Student: How does a small protein grip a surface that mixes greasy side chains, polar groups and a strand's bare backbone edge? The target is a short chain dehydrogenase-like domain-containing protein from Tsuneonella.

Target: MAQAVLRIGPLPGDALDAAQVFYADWAPKARLLLQSEALSLALVINSGEFQGEGWIHSAVQELARAFSVKRVNALIGGDDAAIAATLAYLERAPGVTGQCFQVDSLSVDERAG

Starting binder: NTPLKGVKPITDLKLYVSIMSKVMSKKELIKQLKAMRKDLKEAGLINEDIEKQFDEQTAYLKS

Backbone model:
Amino acid sequence: MAQAVLRIGPLPGDALDAAQVFYADWAPKARLLLQSEALSLALVINSGEFQGEGWIHSAVQELARAFSVKRVNALIGGDDAAIAATLAYLERAPGVTGQCFQVDSLSVDERAG
Amino acid sequence: NTPLKGVKPITDLKLYVSIMSKVMSKKELIKQLKAMRKDLKEAGLINEDIEKQFDEQTAYLKS
Repeated sequence: MAQAVLRIGPLPGDALDAAQVFYADWAPKARLLLQSEALSLALVINSGEFQGEGWIHSAVQELARAFSVKRVNALIGGDDAAIAATLAYLERAPGVTGQCFQVDSLSVDERAG
Repeated sequence: NTPLKGVKPITDLKLYVSIMSKVMSKKELIKQLKAMRKDLKEAGLINEDIEKQFDEQTAYLKS
């Protein structure tokens, strides 16, 4: 198993503040994982506070550029089952990099009761 | 084999190509886009908008 997973903690609701926190606190951790023996990185943003901001697209793609022999993707959502399925898919999808996935389905959440 | 359910890609291939062009040649990018398109399609994650983005960026890289 060569995919690293970084679960990103709570981010501010404002897009500029969220980007600042990501680049200050989380991007260094992502870089350390990408400098390790991992072949790929999946960022998991598990918060209903996150609104699909454009900065996360740019951040994921800039990480993919900086570590271009590796794959970097992000998952946005809180449904554990959907996250696990997507992580498993990404391990077997060698062409997929630089992408963000919305994995937070309301119908899945409604059934999880 | 089974499509991923409850998963929606947030795809911006124009941005991807713009950023990755700094470290990949046009030939490498075309190959990368074909591989990504194949893998997304096999998981049921590709729609007409995403297909259009792939077509447009591939055409751009070949121009």

Tutor: It must cover the greasy parts while giving buried polar groups hydrogen-bond partners. None of these binders has been made or assayed, so every structure and outcome is a prediction. Substituted residues are always the binder's, and each candidate is compared with the working design, the best so far.

Student: Pro9 rests on target Phe101, Thr11 grazes Gln99, and Met20 meets Ala64 and Arg65. Is P9V+T11Q+M20E a gain-of-binding variant?

Tutor: No, it loses much predicted binding, and no reliable pose emerges. Burying a charge at position 20 may be costly, but the three effects are inseparable.

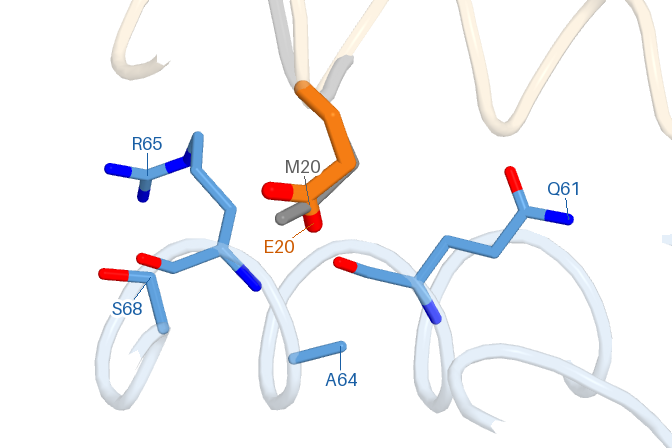
M20E overlaid near target Ala64 and Arg65, with the old side chain gray, the new orange and target residues blue. The close-ups each come from a single predicted structure, whose polar contacts are dashed; only those that persist from model to model count as bonds in the text.

Student: Ala35 skims target Gly95, and Leu40 contacts Val96 and Phe101. What does P9Y+A35R+L40F do to the complex's strength?

Tutor: It greatly weakens the modelled complex, leaving its arrangement uncertain. Three larger side chains may crowd the interface.

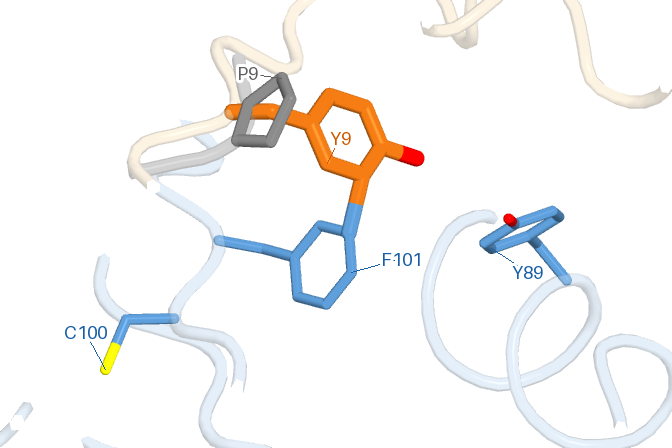
P9Y beside target Tyr89, Cys100 and Phe101.

Student: Tyr16 lies against target Gln61, Thr97 and Gly98. What happens to binding with Y16E?

Tutor: Predicted binding decreases sharply, with no dependable pose. A charged carboxylate probably cannot replace a flat ring covering this patch.

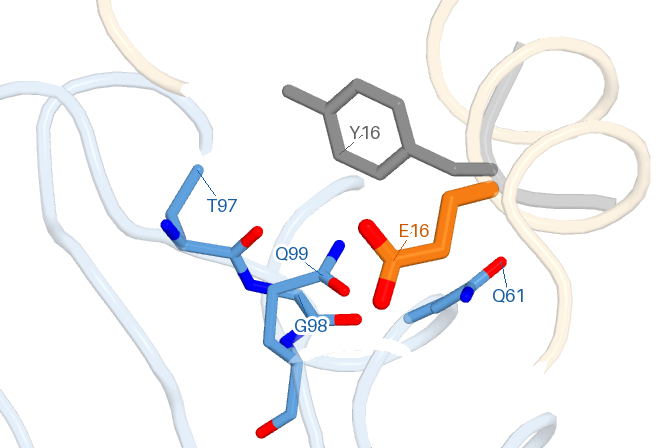
Y16E overlaid near target Gln61, Thr97 and Gly98.

Student: Leu4, in a loop, touches target Ala85 and Tyr89. Is L4V a stronger binder or a weaker one?

Tutor: A weaker one, by prediction. Val4 keeps no steady contact, perhaps lacking the reach. The binder shifts, its Met24 meeting target Trp26, and its Gln32 and Asp39 meeting target Arg7.

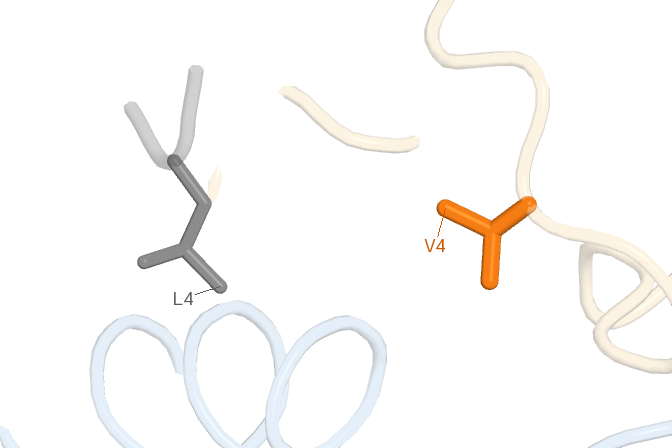
L4V in overlay, with no target residue close enough to draw.

Student: Leu15, in the first helix, leans on target His57. Comment on whether L15G favours binding.

Tutor: It strongly favours predicted binding and becomes the working design. Gly15 only brushes target Gln61, but binder Asp12 now hydrogen-bonds to that residue, and binder Ile10 gains target Phe101. Removing bulk may let the neighbouring loop settle closer.

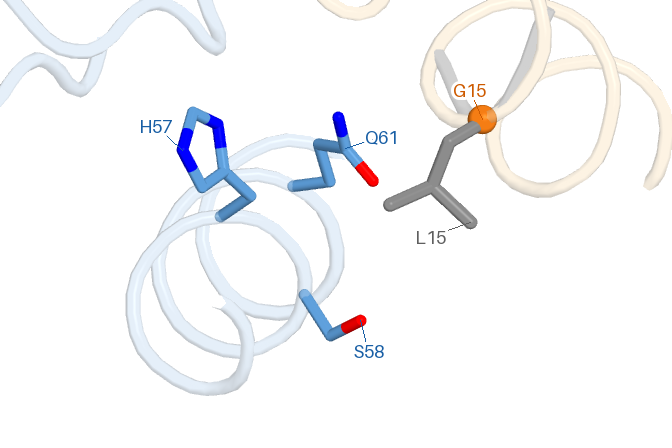
L15G near target His57, Ser58 and Gln61.

Student: Leu13 grazes target Gln99, Tyr16 covers Thr97 and Gly98, and Met36 contacts Gly95, Val96 and Gln99. With L13P+Y16W+M36Q, is binding tightened or loosened?

Tutor: Much loosened, by the look of the model. The binder sits differently, with Trp16 and Gln36 hydrogen-bonding to target Val5's backbone and Pro13 making no lasting contact. Proline may disturb the helix, though no substitution is isolated.

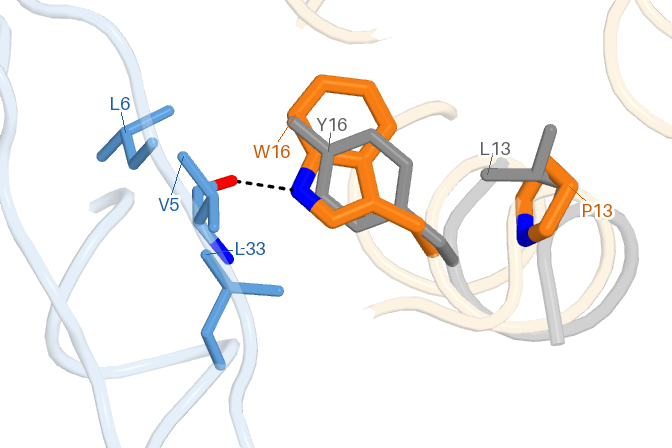
Y16W and L13P in overlay near target Val5, Leu6 and Leu33.

Student: Gly6 pairs backbones with target Asp104, Ala35 skims Gly95, and Leu40 meets Val96 and Phe101. Is G6S+A35E+L40F a gain of binding?

Tutor: No, a large predicted loss, without a credible pose. The loop might need glycine's flexibility, but either accompanying substitution could contribute.

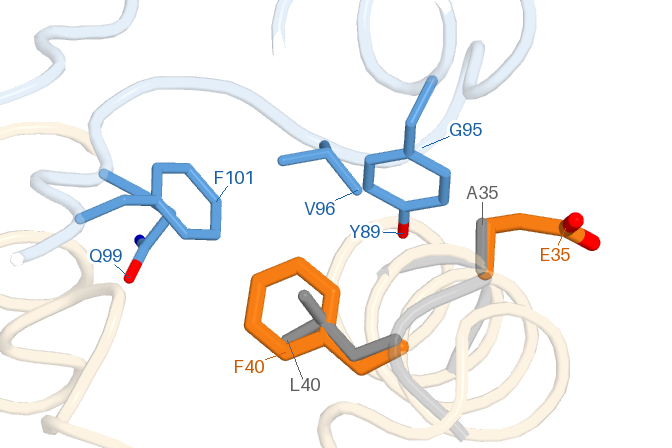
L40F and A35E overlaid near target Gly95, Val96 and Phe101.

Student: Lys8, on the binder's strand, forms a backbone hydrogen bond with target Gln102. How does K8R affect the complex's strength?

Tutor: It strengthens the modelled complex and is carried forward. Arg8 keeps that bond and also lies against Gln102, plausibly because its flat guanidinium offers more surface at the same charge.

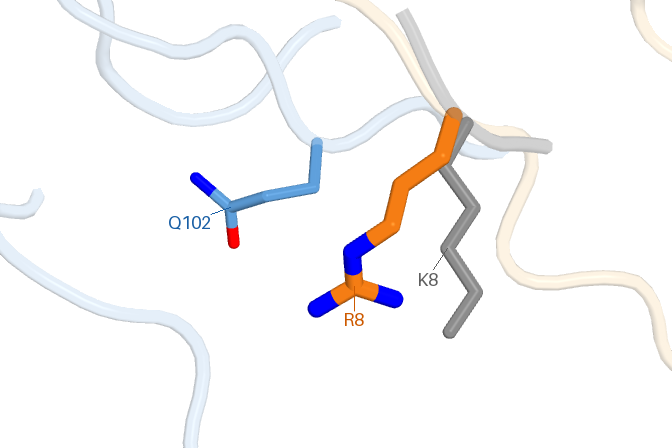
K8R beside target Gln102.

Student: Leu45, in a loop, touches target Tyr89. If L45Y goes in, what happens to binding?

Tutor: Predicted binding decreases. Tyr45 touches both Tyr89 and Phe101 of the target, but binder Leu4 loses Tyr89. The ring may gain its place at a neighbour's expense.

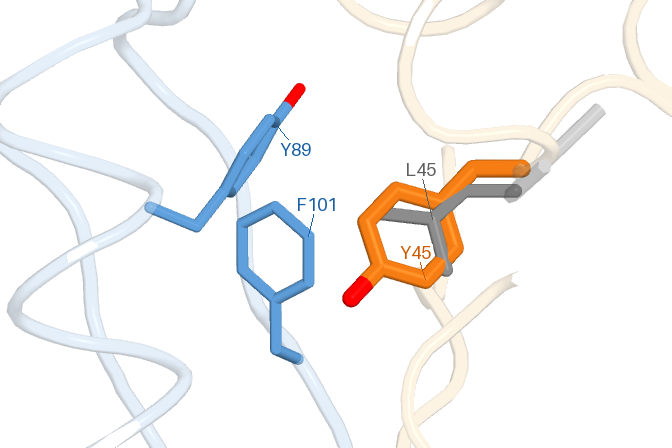
L45Y beside target Tyr89 and Phe101.

Student: Ile19 sits against Gln61, Glu62 and Arg65 on a target helix. Which describes I19L, stronger or weaker?

Tutor: Weaker, as computed. Leu19 keeps all three partners, yet binder Asp12 loses a hydrogen bond to Gln61. Moving the side chain's branch outward may disturb that shared partner.

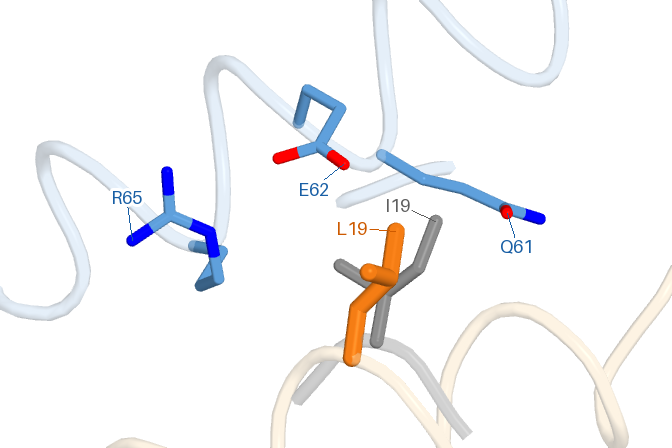
I19L against target Gln61, Glu62 and Arg65.

Student: Leu13 has just that glancing contact with target Gln99. Does L13V favour or disfavour binding?

Tutor: It heavily disfavours predicted binding. Val13 has no stable target contact, and binder Asp12 loses both hydrogen bonds to target Gln61. Valine branches next to the backbone and suits helices less well, so it may misplace its neighbour.

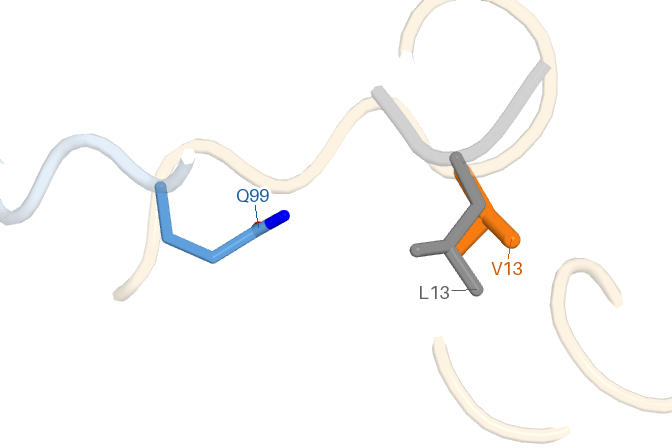
L13V near target Gln99.

Student: Arg8 holds target Gln102, Lys22 touches Arg65, and Leu40 meets Val96 and Phe101. Does R8N+K22R+L40K tighten or loosen binding?

Tutor: It loosens predicted binding greatly. The binder relocates, with Asn8 brushing target Ser36 and Glu37, Lys40 brushing Glu91, and Arg22 lacking a steady partner. A charge facing the hydrophobic patch at position 40 is one suspect.

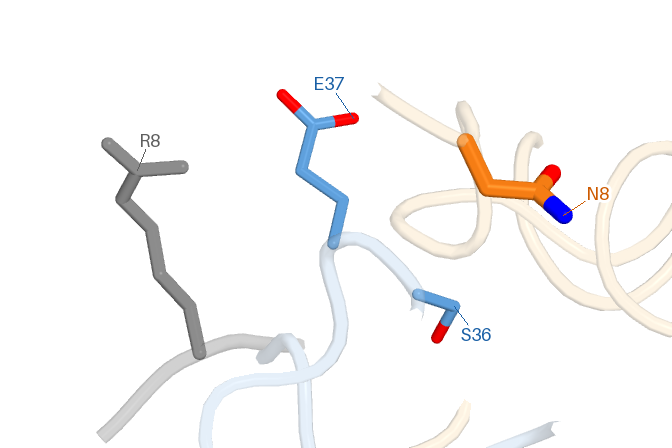
R8N in overlay near target Ser36 and Glu37.

Student: Asp12 touches target His57 and hydrogen-bonds to Gln61 through both backbone and side chain. Should D12S count as a gain of binding?

Tutor: No, it loses predicted binding. Ser12 retains only the backbone bond, probably being too short for the rest. Binder Thr11 gains contact with target Gln99 and a bond to Cys100's backbone, apparently too little to compensate.

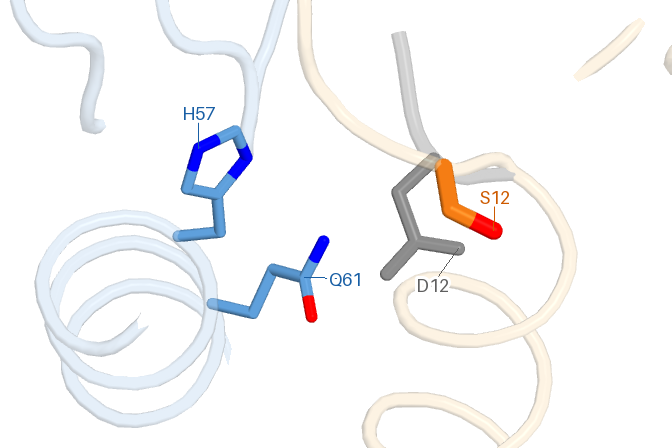
D12S beside target His57 and Gln61.

Student: Leu13 grazes target Gln99, Ile19 meets Gln61, Glu62 and Arg65, and Leu40 meets Val96 and Phe101. What does L13M+I19T+L40F do to the complex?

Tutor: It strengthens the predicted complex, and all three substitutions join the working design. Each keeps its partners, while binder Ile10 stops packing against target His57, so contacts don't explain the gain. Threonine may suit its polar surroundings and phenylalanine its greasy ones, but neither earns individual credit. L40F also appears in two poor candidates, so context matters.

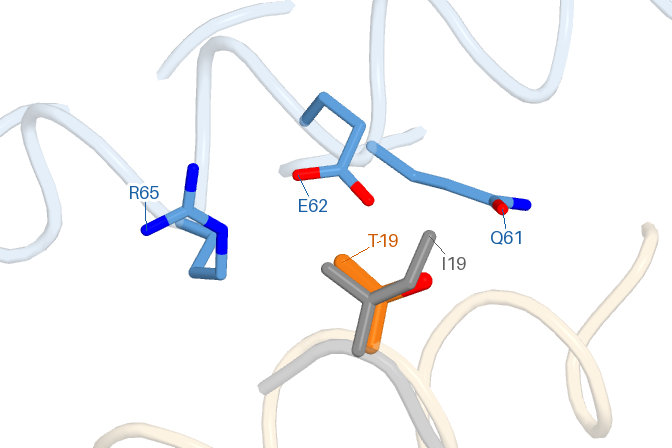
I19T against target Gln61, Glu62 and Arg65.

Student: Ala35 still only skims target Gly95. What happens to binding with A35L?

Tutor: Predicted binding stays about the same, so alanine remains. Leu35 makes fuller contact with Gly95, but presumably buries little useful surface.

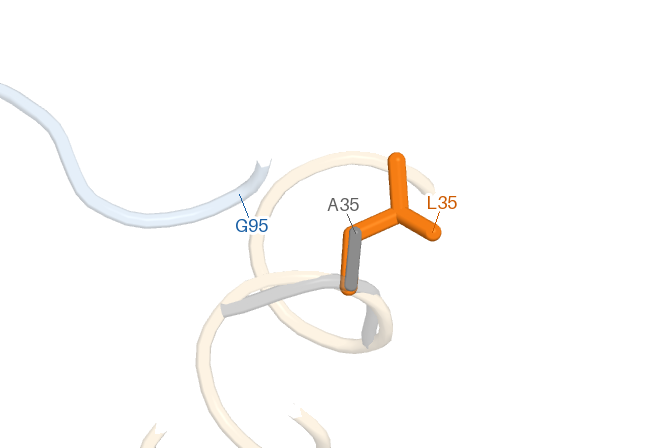
A35L beside target Gly95.

Student: Arg8 touches target Gln102 and bonds to its backbone. Is R8Y the stronger binder or the weaker?

Tutor: The weaker, in the model. Tyr8 keeps the backbone bond but lies against target Asp104 instead, while binder Ile10 regains its packing on target His57. Losing both the side-chain contact with Gln102 and a positive charge near an acid may explain it.

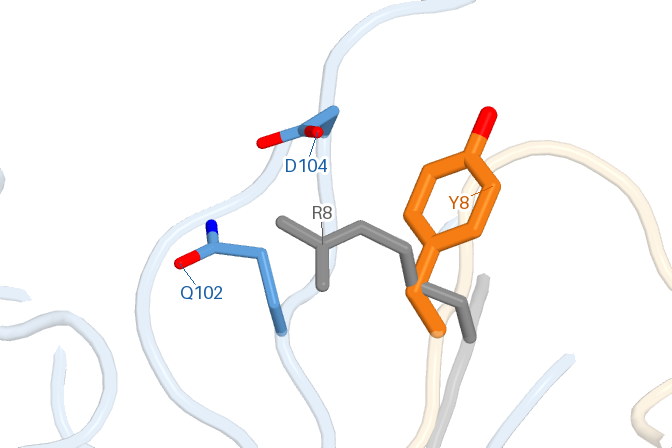
R8Y near target Gln102 and Asp104.

Student: Ile10 nestles among target Phe50, Cys100, Phe101 and Gln102, Thr19 meets Gln61, Glu62 and Arg65, and Met36 covers Gly95, Val96 and Gln99. Comment on I10F+T19W+M36I.

Tutor: It strongly disfavours predicted binding, and no trustworthy pose results. Two large rings may overfill their sites, though the change at position 36 could also matter.

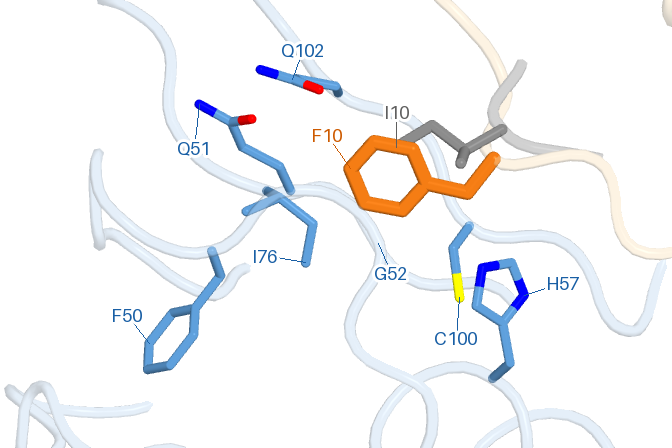
I10F among target Phe50, His57, Cys100 and Gln102.

Student: Met13 makes only slight contact with target Gln99. With M13N, is binding tightened or loosened?

Tutor: Greatly loosened, the prediction suggests, with no settled pose. So slight a contact hardly explains that. Asparagine, like valine, is a poorer helix former than leucine or methionine, so this position may support the binder's own shape.

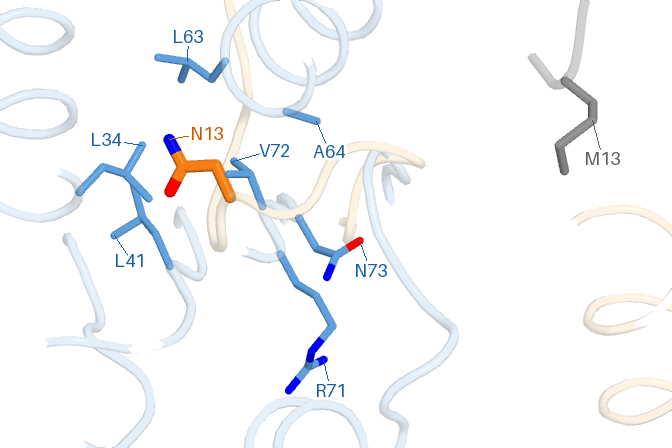
M13N overlaid near target Leu63, Ala64 and Val72.

Student: Which design comes out best overall?

Tutor: The one carrying K8R+L13M+L15G+I19T+L40F, predicted to bind far better than the start, with a confidently modelled interface.

Final binder: NTPLKGVRPITDMKGYVSTMSKVMSKKELIKQLKAMRKDFKEAGLINEDIEKQFDEQTAYLKS

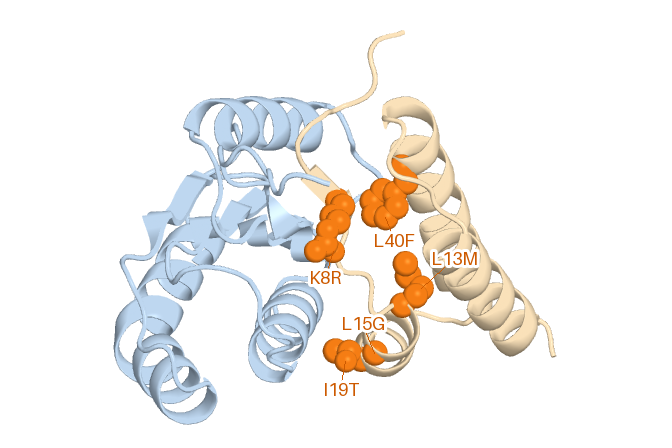
The final complex, with the target pale blue, the binder pale orange and side chains changed from the start as orange spheres.

Student: So what does this target want from a binder?

Tutor: The predictions favour backbone pairing of binder Gly6, Arg8 and Ile10 with target Asp104, Gln102 and Cys100, with arginine preferred over lysine or tyrosine at position 8. Hydrophobic side chains cover the area around target Tyr89, Val96 and Phe101, notably binder Leu4, Val7, Pro9, Met36, Phe40 and Leu45.

Along the target's helix, they favour binder Asp12 bonding to Gln61, helped by glycine at 15 and a long, helix-friendly hydrophobic residue at 13. Position 19 accepts isoleucine or threonine, both branched near the backbone, while binder Tyr16 covers target Thr97 and Gly98.

They argue against glutamate at 16, shortening Leu4 or Asp12, leucine at 15 or 19, valine or asparagine at 13, and tyrosine at 45, where an added contact comes with a neighbour's loss.